User: A phenylalanine on the target, an Rrf2 family transcriptional regulator from Pseudomonadota, lies against the first helix of a 77-residue minibinder.

Target: MQLKSFTDLSLRTLLYVGMQGENLSTIGEIADFFHISKEHLRKVVHRLSSLGYLHTTRGIYGGMQLAMAADQIRLGKVVALMEEDMSIIDCEGRQCTLTGRCKLKGVLMQAQQAFLQVLDQYTLADVLSDPLLQQQLRIELHAVS

Starting binder: NHRNDPGYTPRDGLVELLLEMYEFIYRTRIRRLAARGLRGSRAYRRNVRELRRVQRMMREYDRVLRRRARRALRAMQ

In silico complex, binder last:
Amino acid sequence: MQLKSFTDLSLRTLLYVGMQGENLSTIGEIADFFHISKEHLRKVVHRLSSLGYLHTTRGIYGGMQLAMAADQIRLGKVVALMEEDMSIIDCEGRQCTLTGRCKLKGVLMQAQQAFLQVLDQYTLADVLSDPLLQQQLRIELHAVS
Amino acid sequence: NHRNDPGYTPRDGLVELLLEMYEFIYRTRIRRLAARGLRGSRAYRRNVRELRRVQRMMREYDRVLRRRARRALRAMQ
């Protein structure tokens, strides 16, 4: 399954903002990091803010920060909300062919559910401070020295 | 870019992304502190130290990825 560009950017924005901790992030710095327009990023930030993931502050010293603890931000829920019509298969009004598409629809829906279930095992905090990633970094870097 | 190396995993991609984000964040903080005339501050020195630490981790991880790619390539032969 491939995430929409909007969903991918939403996850990356949350990750960047979460890495800043209590420090504010500006639209400009995040747009610079991702090499995207500020206008495109503003749409993402607006959606994340409306869903309660980001809090924004106006002004010269303004910016954004997480609106809730990173350990309360479940990645599967973020993906589901950003993928407004996240369905590998749309059953309404479409012609569900009998054997081929109906069986394929069942398999694809199971794959989508498994994907979301795996993502829901992780919070934003888990990615930011993943013990397995940090442990692997320490082990591999230590072995080089 | 190691994305096409044999043995490269999605987890490696996440690690590299996190390292790049940390580097950018610390570099941006340093630039902003300098622009505010705070080069002598404790915050500035802390961010410089953290930037150097991240850059070392990036170089070491690059070496790790290169070794894994070479080992994986030999195993394919």
């Amino acid at each position: 399954m491939q995430l929409k560009s909007f969903t991918d950017l939403s996850l990356r924005t949350l990750l960047y903002v979460g890495m800043q901790g209590e420090n504010l992030s500006t639209i400009g710095e995040i747009a610079d990091f991702f090499h995207i327009s500020k206008e495109h990023l503003r749409k993402v930030v607006h959606r994340l803010s409306s869903l309660g993931y980001l809090h924004t502050t106006r002004g010269i010293y303004g910016g954004m920060q997480l609106a809730m603890a990173a350990d309360q931000i479940r990645l599967g829920k973020v993906v589901a909300l950003m993928e407004e019509d996240m369905s590998i298969i749309d059953c309404e009004g479409r012609q569900c062919t009998l054997t081929g598409r109906c069986k394929l629809k069942g398999v694809l829906m199971q794959a989508q559910q498994a994907f979301l279930q795996v993502l829901d095992q992780y919070t934003l905090a888990d990615v930011l401070s993943d013990p397995l990633l940090q442990q692997q970094l320490r082990i591999e870097l230590h072995a080089v020295s | 870019n190691h994305r096409n190396d044999p043995g490269y995993t999605p987890r490696d991609g996440l690690v590299e992304l996190l390292l790049e984000m940390y580097e950018f964040i610390y570099r941006t903080r340093i630039r902003r502190l300098a622009a505010r005339g705070l080069r002598g501050s404790r915050a500035y020195r802390r961010n410089v130290r953290e930037l150097r630490r991240v850059q070392r981790m990036m170089r070491e991880y690059d070496r790790v990825l290169r070794r894994r790619a070479r080992r994986a390539l030999r195993a394919m032969q």

What does the binder substitution R32E do?

Model: Every structure and outcome here is a computed prediction, with no experiment behind it. Binder Arg32, on the first helix, hydrogen-bonds to target Thr26 and forms a salt bridge with Glu29. With glutamate, the modelled interaction gets much weaker. No reliable bound arrangement emerges, probably because like charges now face each other.

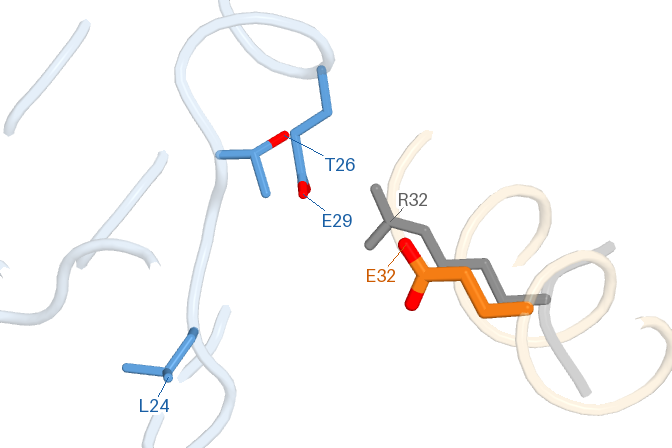
R32E beside target Thr26 and Glu29, with the old side chain gray, the new one orange and target residues blue. Only one of the repeated predictions is pictured each time, with dashes for its possible hydrogen bonds; the discussion ignores those that don't recur across predictions.

User: What about F24H?

Model: Binder Phe24 rests against target Tyr16, Glu29, Asp32 and Phe33. Predicted affinity is much higher, so this becomes the parent sequence, the baseline for further substitutions. Histidine keeps those neighbours and hydrogen-bonds to the Glu29 backbone, suggesting that a polar ring suits this partly aromatic, partly acidic patch.

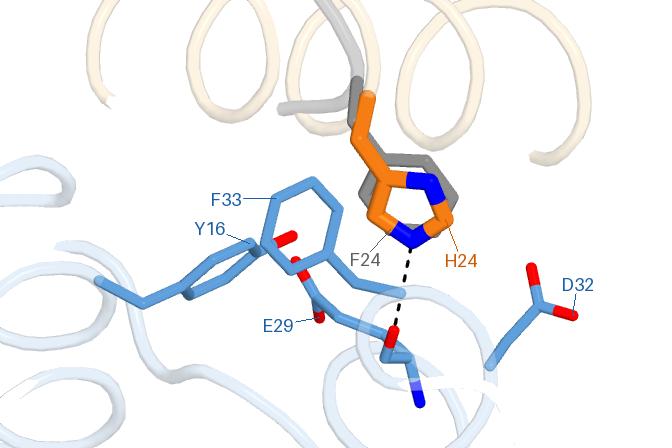
F24H among target Tyr16, Glu29, Asp32 and Phe33.

User: And G13A?

Model: Binder Gly13 has no lasting target contact. Alanine is predicted to be harmless but no improvement, so glycine stays. The added methyl finds no partner either.

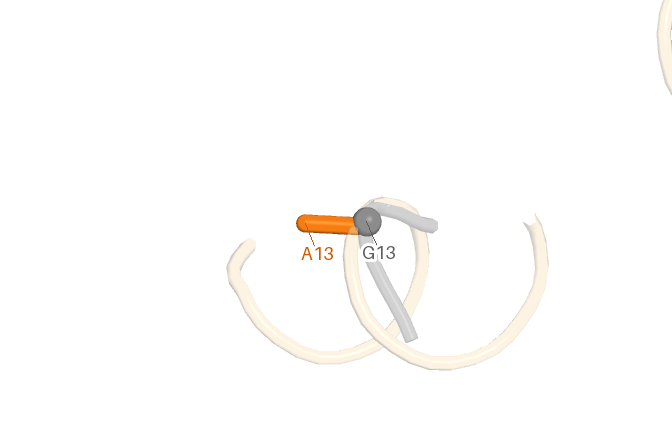
G13A, with no target residue near enough to draw.

User: How does R11Q fare?

Model: Binder Arg11 pairs with target Asp130, touches Leu132 and Leu133, and hydrogen-bonds to the Leu132 backbone. Predicted affinity is about the same, and the parent sequence stands. Glutamine only grazes target Leu132 and Gln136, so arginine's contacts appear dispensable.

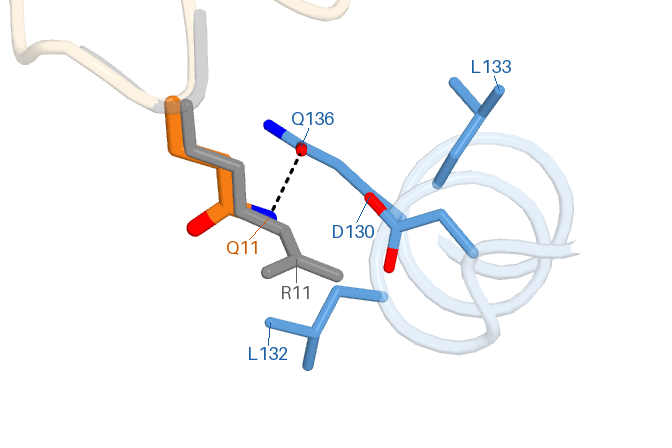
R11Q near target Asp130, Leu132, Leu133 and Gln136.

User: What happens with L14E?

Model: Binder Leu14 sits against target Val127 and Leu133. The substitution is predicted to weaken binding greatly. Glutamate holds neither contact, probably because its charge suits this hydrophobic patch poorly.

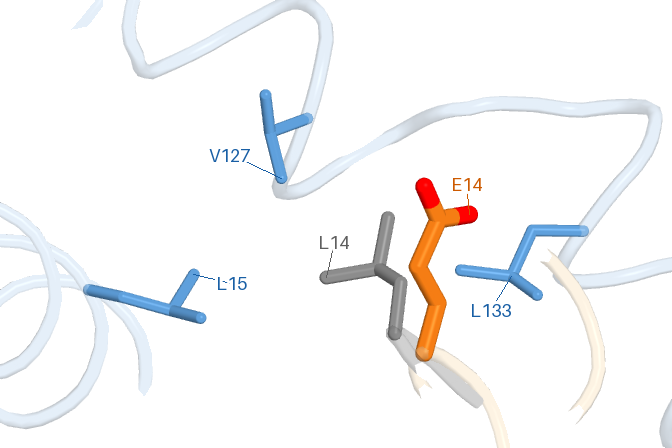
L14E near target Leu15, Val127 and Leu133.

User: And V64L, on the second helix?

Model: Binder Val64 has no consistent partner on the target. The modelled interaction is essentially unchanged, so valine stays. Leucine likewise makes no lasting contact.

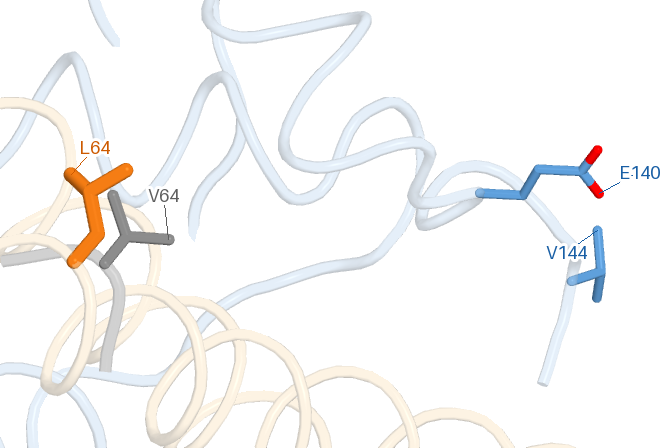
V64L near target Glu140 and Val144.

User: What comes of R11Q+Y22R+D62E?

Model: Binder Arg11 contacts target Asp130, Leu132 and Leu133, binder Tyr22 touches target Met19, and binder Asp62 has no regular partner. The combination is predicted to strengthen binding and becomes the parent sequence.

Arg22 keeps the Met19 contact and takes over the Asp130 salt bridge, while Gln11 and Glu62 have no stable contacts. The binder shifts, and its Tyr61, Arg67 and Arg68 meet target Gln136, Val144 and Glu140, respectively, though some contacts with target Leu15 and Leu137 disappear. The new charge pairs may help, but this round isolates no single substitution.

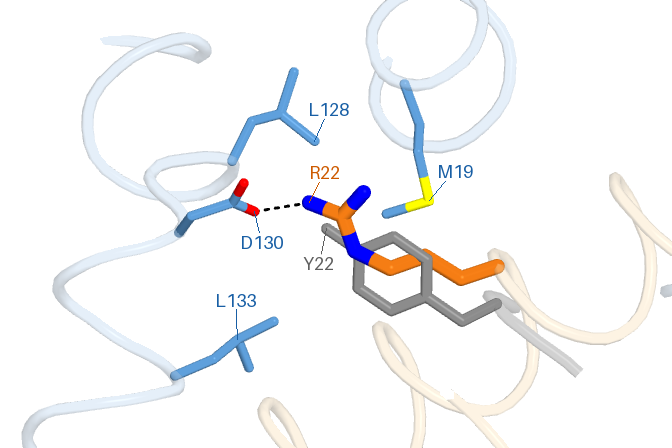
Y22R beside target Met19, Leu128, Asp130 and Leu133.

User: What about L17F+I25T+Y61F?

Model: Binder Leu17 touches target Arg12 and Phe33; Ile25 meets target Tyr16, Met19 and Gln20; Tyr61 meets target Gln136 and Leu137. Predicted affinity is lower. Phe17 adds target Leu15 and Phe34, Thr25 hydrogen-bonds to Gln20 but loses Tyr16, and Phe61 loses Gln136. Packing lost here and at neighbouring positions may outweigh the gains.

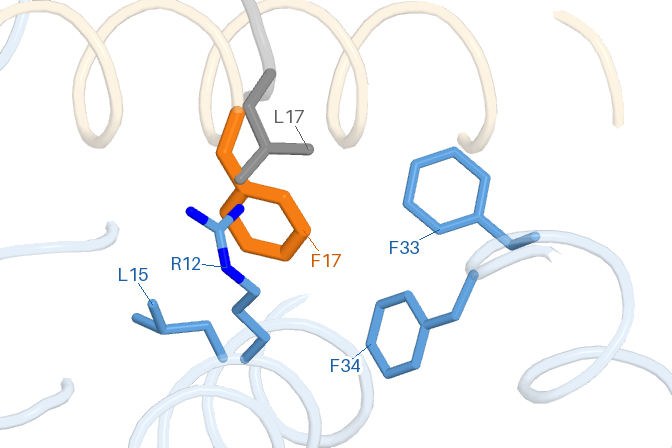
L17F among target Arg12, Leu15, Phe33 and Phe34.

User: And L17R+E20M+R67L?

Model: Binder Leu17 and Glu20 share target Phe33, Leu17 also touches target Arg12, and Arg67 meets target Val144. The modelled interaction gets far weaker. Met20 and Leu67 retain their partners, but Arg17 only brushes Phe33. Repulsion from Arg12 is plausible, although the other substitutions could contribute.

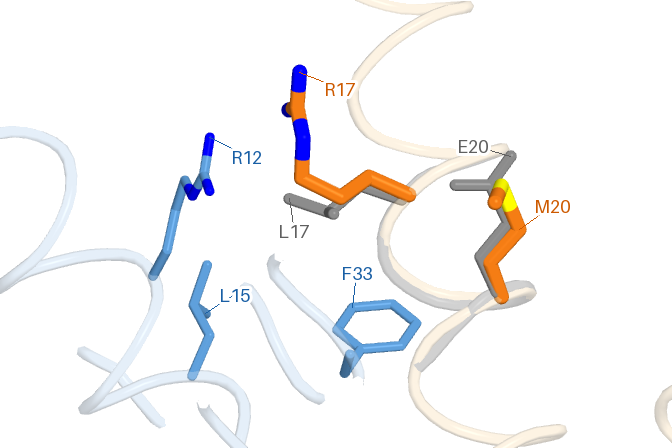
L17R+E20M near target Arg12, Leu15 and Phe33.

User: What does L14R do?

Model: Binder Leu14 now rests on target Val127. Arginine is predicted to be harmful. It keeps that contact and adds a hydrogen bond to the Val127 backbone, but contacts elsewhere with target Arg12 and Gln136 vanish. Together with L14E, this suggests that leucine fits better than either charge.

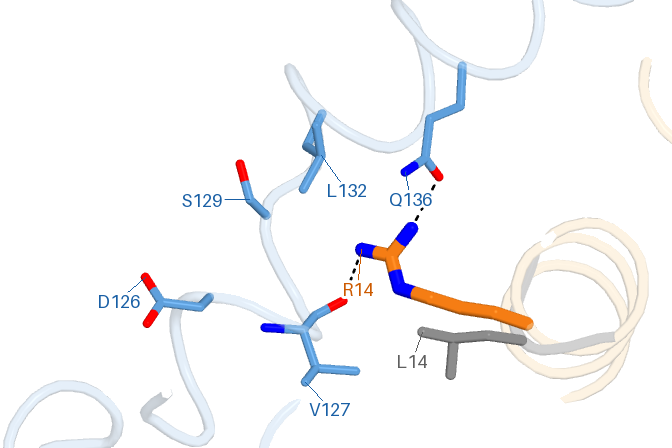
L14R near target Asp126, Val127, Ser129 and Leu132.

User: How about M21F+I25Y+R68N?

Model: Binder Met21 nestles among target Arg12, Leu15, Tyr16, Met19, Phe33 and Phe34. Ile25 touches target Tyr16, Met19 and Gln20, and Arg68 pairs with target Glu140. Predicted affinity is far lower. The binder cannot be placed reliably, perhaps because the rings crowd the interface and the salt bridge is removed.

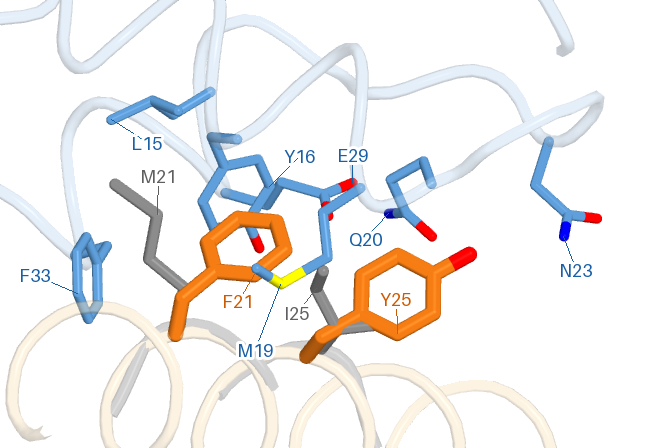
M21F+I25Y laid onto the parent's pose, near target Tyr16, Met19, Gln20 and Phe33.

User: And V64F?

Model: Binder Val64 now touches target Glu140. Phenylalanine is predicted to be harmless, without benefit, and is not kept. It makes no lasting contact, so, as with V64L, the position seems to matter little.

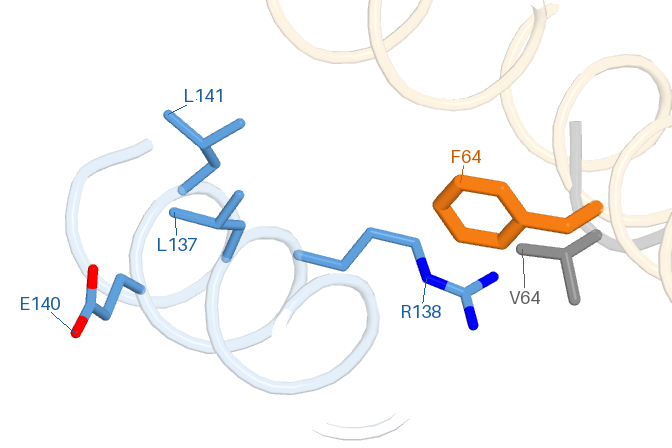
V64F near target Leu137, Arg138, Glu140 and Leu141.

User: What happens with L17K+I25K+R71Y?

Model: Binder Leu17 contacts target Arg12 and Phe33; Ile25 meets target Tyr16, Met19 and Gln20; Arg71 skims target Ala143 and Val144. This round is predicted to weaken binding sharply. No dependable complex emerges, possibly because the lysines bring charge into hydrophobic packing.

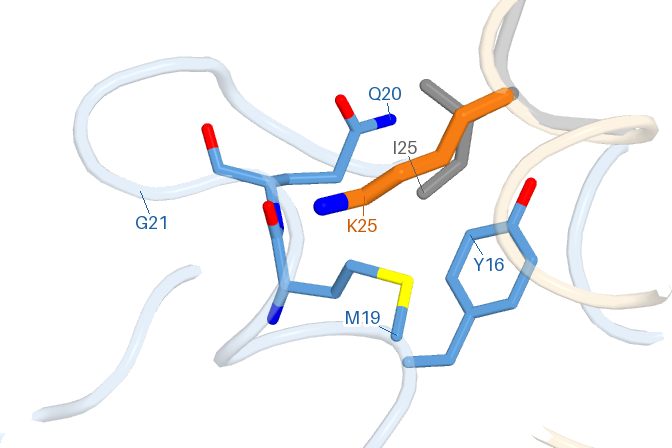
I25K laid onto the parent's pose, near target Tyr16, Met19 and Gln20.

User: And I25L+E60Q+R67Q?

Model: Binder Ile25 lies against target Tyr16, Met19 and Gln20; Glu60 grazes target Leu137 and Leu141; Arg67 touches target Val144. The modelled interaction gets much weaker. Gln60 settles against Leu141, but Leu25 loses Tyr16 and Gln67 loses Val144. Isoleucine's branching may matter, though its effect is not isolated.

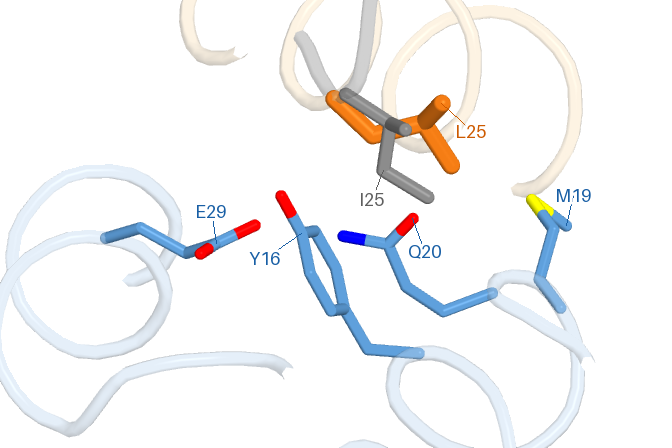
I25L near target Tyr16, Met19, Gln20 and Glu29.

User: How does M21I+R22V+Y61D fare?

Model: Binder Met21 fills the pocket around target Tyr16 and Phe33; Arg22 contacts target Met19 and Asp130; Tyr61 touches target Gln136 and Leu137. The set is predicted to be very harmful. The binder's placement becomes uncertain; poorer pocket fit, a missing salt bridge or charge beside Leu137 could each contribute.

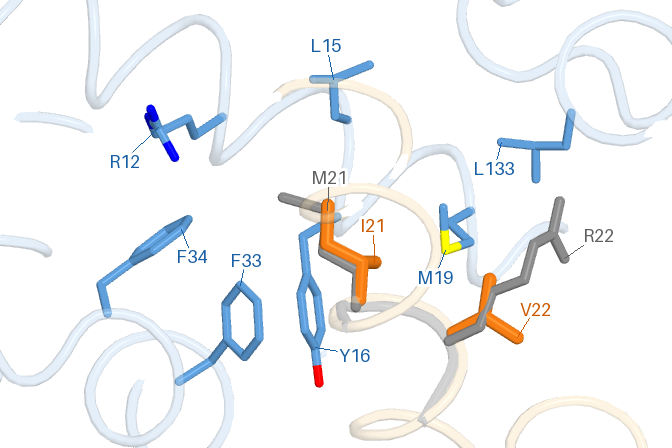
M21I+R22V laid onto the parent's pose, near target Leu15, Tyr16, Met19 and Phe33.

User: What about R29S?

Model: Binder Arg29 hydrogen-bonds to target Gln20. With serine, predicted affinity is lower. The contact disappears, probably because serine is too short.

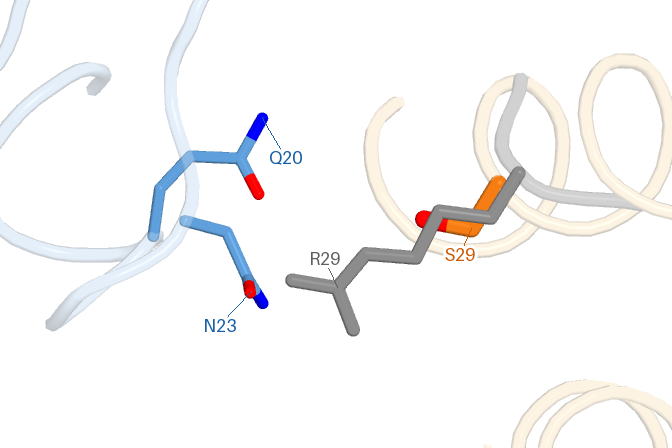
R29S near target Gln20 and Asn23.

User: And L17Y?

Model: Binder Leu17 leans on target Arg12 and Phe33. Tyrosine is predicted to weaken binding. It keeps both and hydrogen-bonds to Arg12, but binder Met21 loses target Arg12 and Phe34, suggesting that the ring disturbs its neighbour's fit.

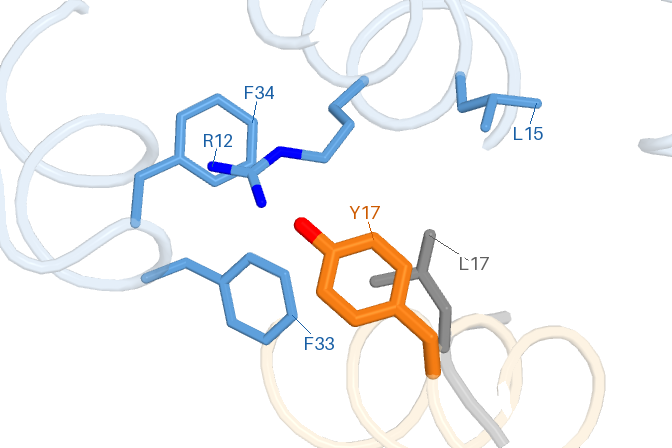
L17Y among target Arg12, Leu15, Phe33 and Phe34.

User: What does V15T+L17V+R29N do?

Model: Binder Val15 touches target Leu133, Leu17 meets target Arg12 and Phe33, and Arg29 hydrogen-bonds to target Gln20. The modelled interaction gets weaker. Thr15 and Asn29 preserve their contacts, but Val17 scarcely reaches Phe33, and binder Met21 loses Arg12. Looser packing is a possible cause, with no single substitution isolated.

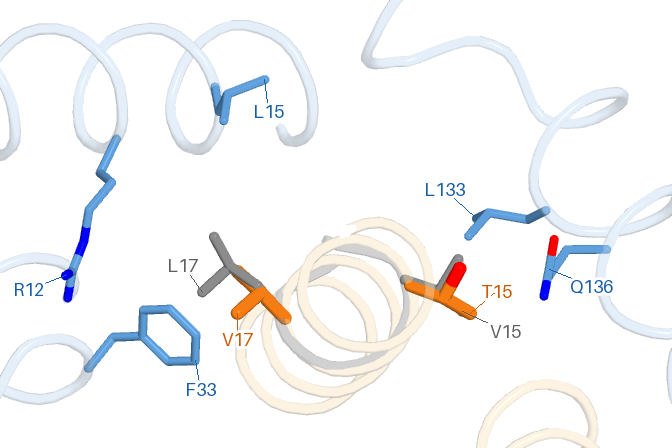
V15T+L17V near target Arg12, Phe33 and Leu133.

User: Which design is best overall, and what does this target want?

Model: The best carries R11Q+Y22R+F24H+D62E, with a confidently modelled interface and far higher predicted affinity than the start.

Final binder: NHRNDPGYTPQDGLVELLLEMREHIYRTRIRRLAARGLRGSRAYRRNVRELRRVQRMMREYERVLRRRARRALRAMQ

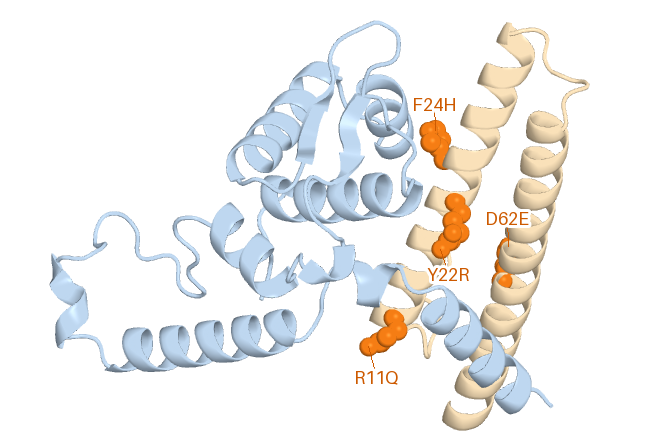
The whole final complex, with the target pale blue, the binder pale orange and side chains that differ from the start as orange spheres.

The predictions favor a hydrophobic stripe on the binder's first helix: Leu14 against target Val127, and Leu17, Met21 and Ile25 across the surface around target Tyr16, Met19 and Phe33. The case for Met21 and Ile25 rests on contacts and combined substitutions.

Beside that stripe, they favor a polar ring, histidine, at binder position 24, a long hydrogen-bond donor at 29 for target Gln20, and arginine at 32 for target Thr26 and Glu29. Binder Arg22 and Arg68 pair with target Asp130 and Glu140, though their separate value is unresolved. Binder positions 11, 13 and 64 tolerate the substitutions tried.

The predictions argue against charge at binder position 14, tyrosine at 17, serine at 29 and an acid at 32, and, more tentatively, against changing the size, shape or charge of Leu17, Met21 and Ile25.